The binder covers a surface made mostly of β-strands, where a hydrophobic patch is bordered by glutamates and a lysine. This surface belongs to a carrier domain-containing protein from Paenibacillus, and the binder is a helical miniprotein of 88 residues. All structures and binding outcomes here are computed, and none comes from an assay.

Target sequence: MMDSKIFEIIKDVVNSYLLELDQVVVIESEVIYGNNKIEYALSSDEYMASISILQNLTYDFFVLDIESETAIVSKTEQFKEIDELFCDLKVDIASFANFKK

Starting binder: NLVGKTVYELLKDAIDNDDIFFAGFLIIFVALKKGDRRGERYKEKKIDKEFISELIEHAKKKIEILGEEYKEVKEEIKKFIKLLEKLQ

Modelled complex:
Amino acid sequence: MMDSKIFEIIKDVVNSYLLELDQVVVIESEVIYGNNKIEYALSSDEYMASISILQNLTYDFFVLDIESETAIVSKTEQFKEIDELFCDLKVDIASFANFKK
Amino acid sequence: NLVGKTVYELLKDAIDNDDIFFAGFLIIFVALKKGDRRGERYKEKKIDKEFISELIEHAKKKIEILGEEYKEVKEEIKKFIKLLEKLQ
Repeated sequence: MMDSKIFEIIKDVVNSYLLELDQVVVIESEVIYGNNKIEYALSSDEYMASISILQNLTYDFFVLDIESETAIVSKTEQFKEIDELFCDLKVDIASFANFKK
Repeated sequence: NLVGKTVYELLKDAIDNDDIFFAGFLIIFVALKKGDRRGERYKEKKIDKEFISELIEHAKKKIEILGEEYKEVKEEIKKFIKLLEKLQ
């Protein structure tokens, strides 16, 4: 129960933050893998992002360009506290939402 | 560093590294997102059948190797296999 609490908090943060954005970002997939990780597939008109967050606060952020079918962002970080992760998560989602060619 | 790699290179790397969930993300990208964003383009695009078959075989092997504690993971992989079979 306590282990799954972190993933519910993450779900609240992600969904709340997406509502604040001016740009359209769609959650294509949101999956919790037991008490190991939560994973997102997000999309915009031109890009698709993968976000992976492990129980130990390892954070992976990855962006594909739909037109070129290539990776344009790949980032892995481990955080000590979840609030630090949320700061990066929001910055990365906002950046993803505003990517322009 | 993954920057600059194509989706197909990433799929092969994901399978080679047993990252079935990242492979699933890439398949969602290929099968659904590209088509949806391009209107009817997905219906007209051909998907490399040989590549999809290779991915299916790899995913089936992973299901055989995974233990009982990964039952939910096995079910997700089975769903991705069914999606891949429909794309052929």

At the outset, the binder's Phe22, Phe25 and Phe29, on helix 2, cover the patch around target Met48, Phe62 and Leu64. Its N-terminal segment forms backbone hydrogen bonds with target Glu69 and Ala71. Each step makes substitutions in the incumbent, the best design so far. Residues not labelled as the target's are the binder's.

The first step is Phe21Glu/Glu40Lys. Phe21 rests against target Tyr33 and Lys37, while Glu40 has no lasting contact. The prediction flags a possible affinity gain, and the variant becomes the incumbent. Glu21 stays against the tyrosine and forms a salt bridge with the lysine, and Arg37 gains one with target Glu28. Charge pairing is a plausible reason, though Lys40 may contribute without touching the target.

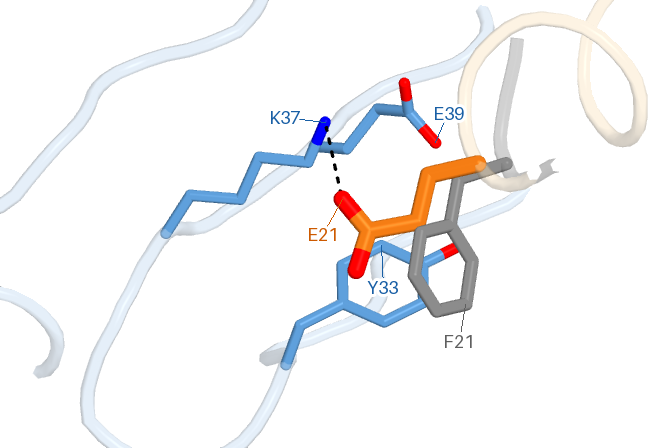
Phe21Glu beside target Tyr33, Lys37 and Glu39, with the old side chain gray, the new one orange and target residues blue. Only one of the repeated predictions is pictured each time, with dashes for its possible hydrogen bonds; the text follows the consensus of the predictions, so the two can differ.

Arg41Phe/Tyr70Ile replaces two residues that have no steady hold on the target. It likely makes the binder looser than the incumbent. Neither new side chain finds a partner, and although Lys33 gains contact with target Ile66, the contacts do not explain the loss.

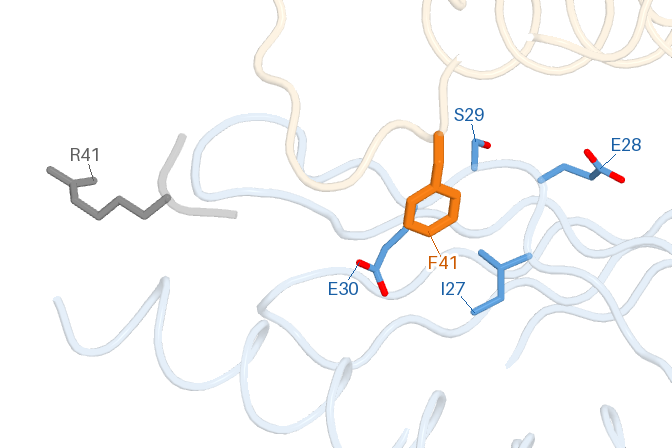
Arg41Phe with target Ile27, Glu28, Ser29 and Glu30.

The next step takes Tyr70Ile alone, again removing a loop tyrosine with no stable target contact. The predicted interaction suffers. Ile70 also stays clear of the target, and Lys33 gains a salt bridge with target Glu69. Any cost may lie within the binder's own fold.

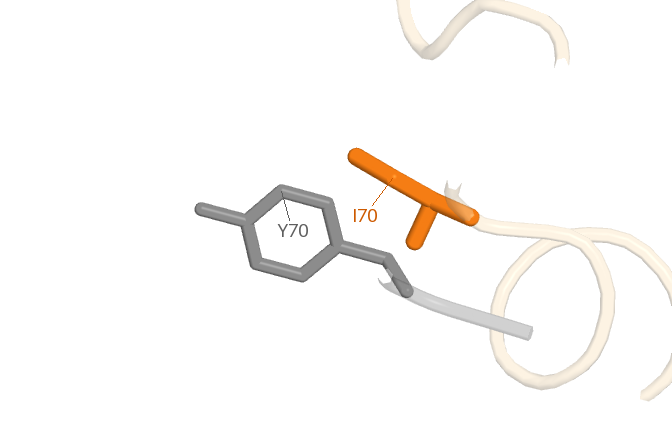
Tyr70Ile, with no target residue near enough to draw.

Glu54Arg/Lys62Met/Tyr70Ile adds two helix 3 substitutions to the same loop change, and none of the old residues engages the target. Computed binding comes out much stronger, making this the incumbent. The pose shifts: Ile65 settles against target Val31 and Tyr33, Met62 grazes the same pair, and Ile70 brushes target Glu28. Arg54 makes no steady contact. Helix 3 seems to supply an extra hydrophobic foothold, and a substitution that fails alone can evidently belong to a successful combination.

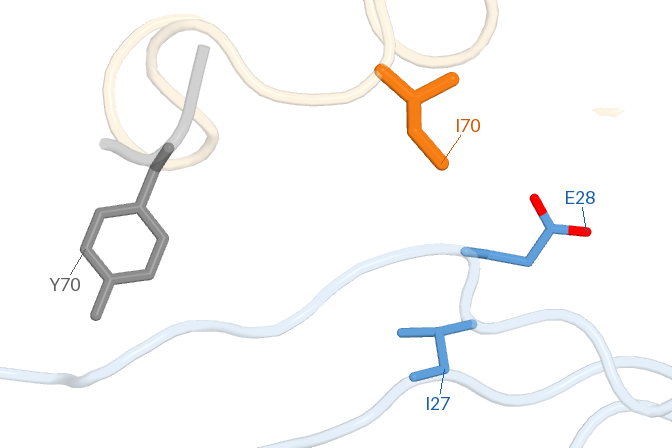
Tyr70Ile beside target Ile27 and Glu28, with the old binder laid onto the new pose.

In Phe22Trp/Glu69Gln, the outgoing phenylalanine lies on target Phe62, and the binder's Glu69 has no regular partner. For binding, the pair is predicted to be detrimental. Trp22 keeps the aromatic contact and Gln69 skims target Glu30, but Val7 and Lys34 lose packing. The larger ring may disturb the fit.

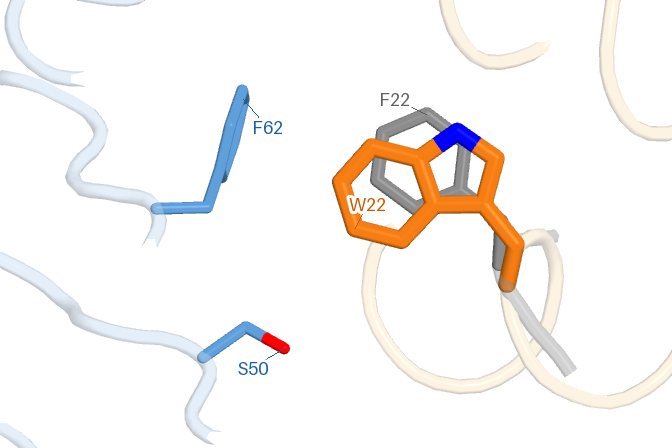
Phe22Trp with target Ser50 and Phe62.

Leu26Phe/Glu69Arg changes a leucine that only grazes target Leu64, along with the same unpaired glutamate. Benchmarked against the incumbent, it ranks far lower for predicted binding. Phe26 packs against target Phe62 and Leu64, while Arg69 pairs with target Glu30 but also approaches the like-charged target Lys11. Crowding or repulsion could outweigh the added contacts.

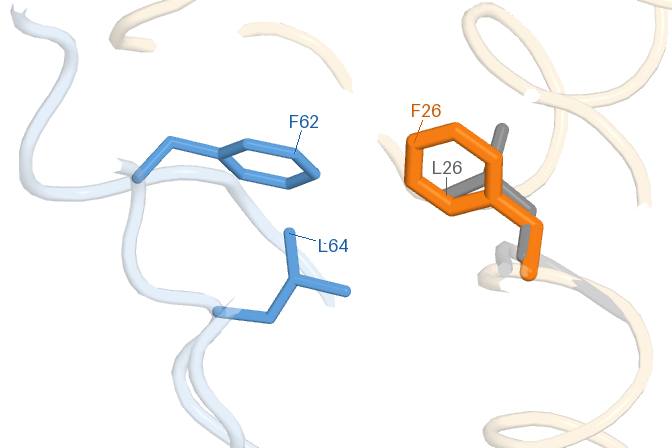
Leu26Phe with target Phe62 and Leu64.

Phe22Tyr/Glu69Gln returns to the ring on target Phe62 and the free glutamate. The model flags a possible large affinity loss. Tyr22 retains the ring contact, Gln69 has no partner, and Lys34 leaves target Ile66. A hydroxyl may be costly to bury here, but both position 22 variants include Glu69Gln, so neither ring can be blamed alone.

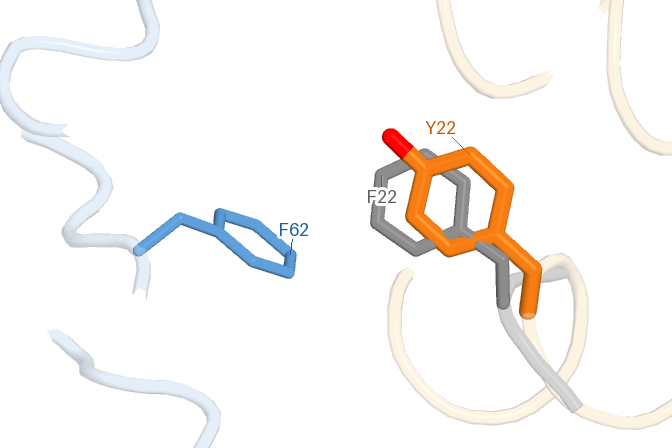
Phe22Tyr with target Phe62.

His58Phe alters a helix 3 residue with no persistent target contact. It likely yields a looser binder. Phe58 does not engage the target either, and Ile65 loses target Val31, hinting at an indirect effect on how the helix sits.

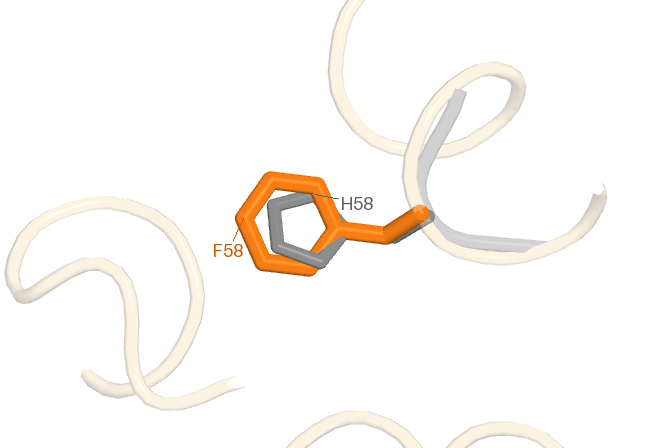
His58Phe, with no target residue within drawing range.

Glu21Asp/Phe29Arg changes two interface residues. Glu21 touches target Tyr33 and pairs with target Lys37, while Phe29 lies against target Met48, Leu64, Ile66 and Glu69. The modelled interaction suffers badly, and no reliable pose emerges. Placing a charge in the hydrophobic patch is the likelier cause, although the shorter aspartate may also struggle to reach the lysine.

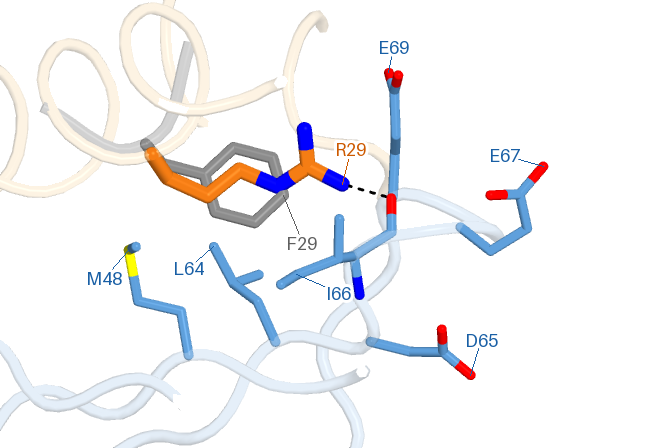
Phe29Arg with target Met48, Leu64, Ile66 and Glu69.

Leu10Phe/Arg41His/Val73Gln comes next. Leu10 lightly touches target Phe62, Leu64 and Ala71, Arg41 now forms a salt bridge with target Glu69, and Val73 grazes target Glu28. Predicted binding comes out much weaker. Phe10 packs more fully and Gln73 hydrogen bonds to the backbone of target Glu28, but His41 loses the salt bridge, and Leu2, Val3 and Lys34 shed contacts. The gains apparently cannot pay for these losses.

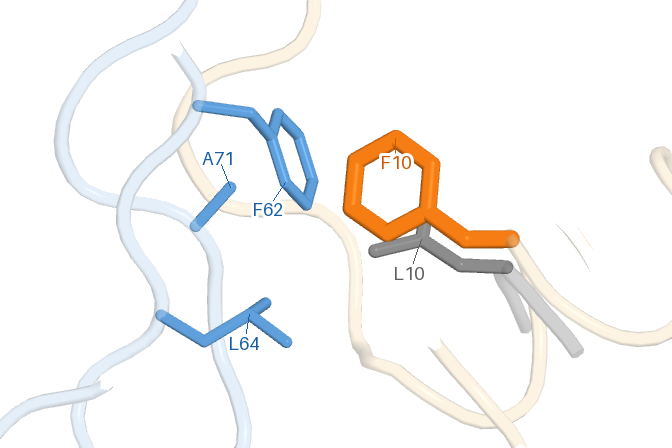
Leu10Phe with target Phe62, Leu64 and Ala71.

Lys5Gln/Thr6His/Val7His reworks the N-terminal segment. Lys5 and Val7 make backbone hydrogen bonds with target Ala71 and Glu69, respectively. Val7 also packs against target Leu64 and Glu69, and Thr6 brushes target Glu69 and Thr70. For binding, the set is predicted to be neutral. Both backbone bonds survive, His6 adds a hydrogen bond to target Glu69, and His7 gives up target Leu64. Tolerance makes sense where the main chain does much of the work.

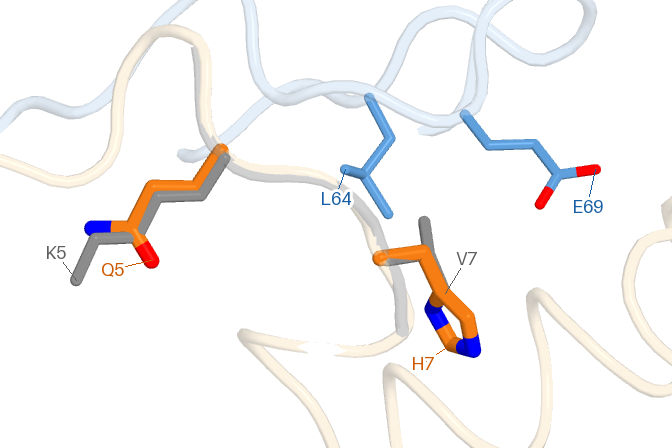
Val7His and Lys5Gln with target Leu64 and Glu69.

Lys34Thr shortens a side chain lying on target Met48 and Ile66. The variant ranks above the incumbent for computed binding and replaces it. Thr34 packs against target Glu69 instead. A compact residue may let this stretch of helix 2 settle more comfortably beside the glutamate.

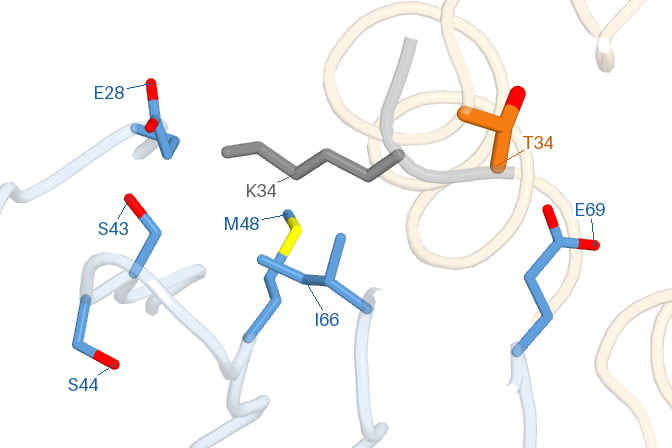
Lys34Thr with target Met48, Ile66 and Glu69.

Met62Lys/Ile70Tyr restores two starting residues. Met62 grazes target Val31 and Tyr33, and Ile70 now rests on target Ser29. The prediction flags a possible steep fall in affinity. Neither restored residue holds the target, and Ile65 loses target Val31. Since Arg54 remains, it appears insufficient to explain the earlier gain by itself.

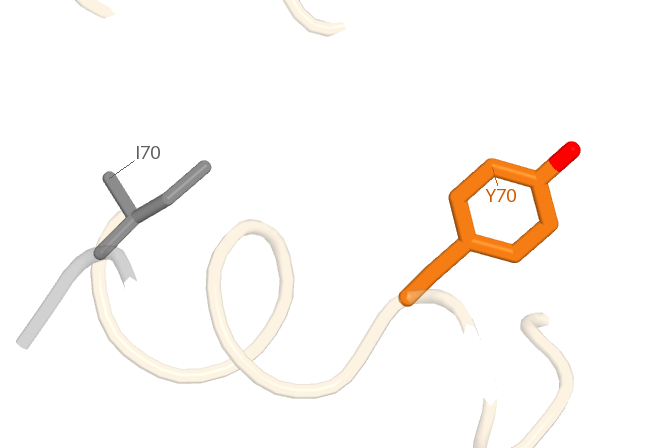
Met62Lys/Ile70Tyr at position 70, with no target residue close enough to draw.

Arg38Gln/Gly39Ala replaces two helix 2 residues that lack steady contacts in the incumbent. It likely makes the binder tighter, and it is carried forward. Gln38 hydrogen bonds to target Glu69, and Leu32 takes over from Ile28 against target Met48. Ala39 has no partner, but alanine generally stabilizes a helix better than glycine, so either substitution could help.

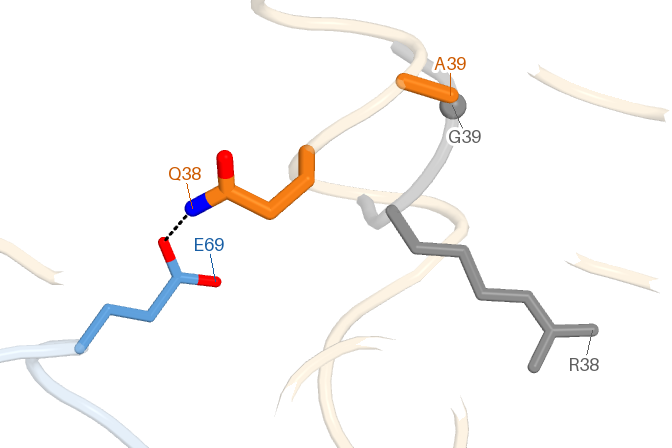
Arg38Gln/Gly39Ala with target Glu69.

Thr34Lys/Arg37Asn alters two partners of target Glu69. Thr34 now hydrogen bonds to it, while Arg37 forms a salt bridge with it and bonds to the backbone of target Ile66 and Glu67. The predicted interaction is essentially unaffected, so the incumbent stays. Asn37 only just reaches the glutamate, but Lys34 supplies a salt bridge and packs against target Ile66, perhaps compensating.

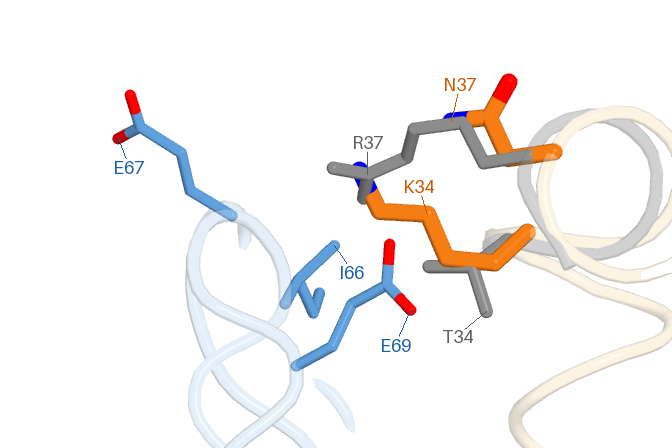
Thr34Lys/Arg37Asn with target Ile66, Glu67 and Glu69.

Gln38Lys/Ile70Phe replaces the glutamine bonded to target Glu69 and the isoleucine on target Ser29. Computed binding comes out about equal, and the incumbent is kept. Phe70 spreads across target Ile27 to Glu30. Lys38 finds no partner and Arg41 loses its salt bridge, while Tyr8 gains a hydrogen bond to target Glu69. These changes may cancel.

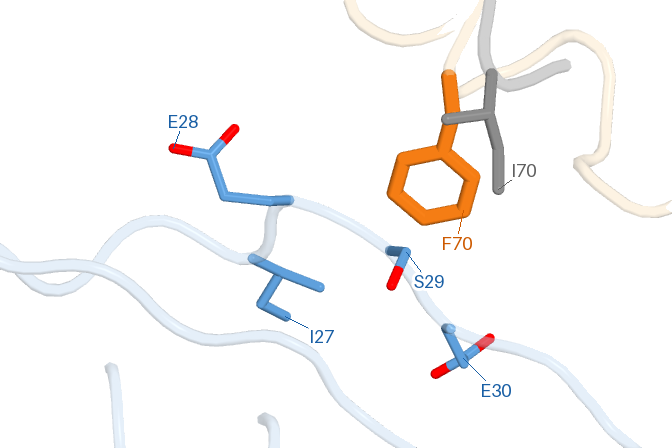
Ile70Phe with target Ile27, Glu28, Ser29 and Glu30.

The best design carries Phe21Glu/Lys34Thr/Arg38Gln/Gly39Ala/Glu40Lys/Glu54Arg/Lys62Met/Tyr70Ile. It has a confidently modelled interface and is predicted to bind far better than the starting binder.

Final binder: NLVGKTVYELLKDAIDNDDIEFAGFLIIFVALKTGDRQAKRYKEKKIDKEFISRLIEHAKKMIEILGEEIKEVKEEIKKFIKLLEKLQ

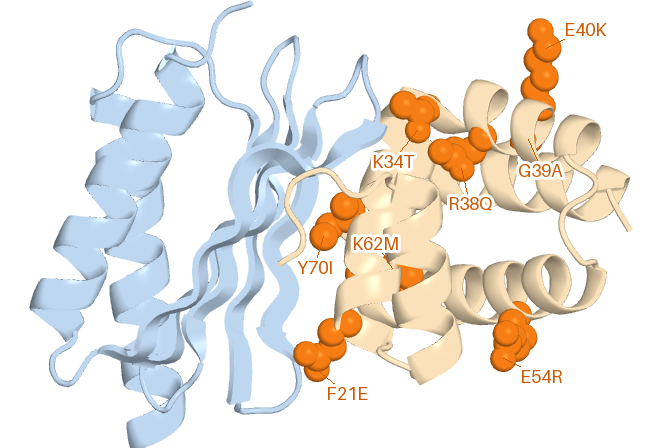
The final complex, with the target pale blue, the binder pale orange and side chains that differ from the start as orange spheres.

Against this target, the predictions favor a hydrophobic center, with phenylalanines at binder positions 22, 25 and 29 covering target Met48, Phe62 and Leu64, although Phe25 is never varied. The N-terminal backbone should stay paired with target Glu69 and Ala71, and side chains at positions 5 to 7 have some freedom.

At the rim, they favor glutamate at position 21 for target Lys37, and hydrogen-bond donors or positive charges around target Glu69, supplied here by Thr34, Arg37, Gln38 and Arg41. Nonpolar residues at positions 62, 65 and 70 appear to work together to extend the interface toward target Ser29 and Tyr33.

The predictions discourage charge at position 29, bulkier side chains at 10, 22 and 26, and replacing Arg41 or the binder's Glu69, though each of these is tested only alongside other substitutions. Phenylalanine at position 58 is disfavored on its own.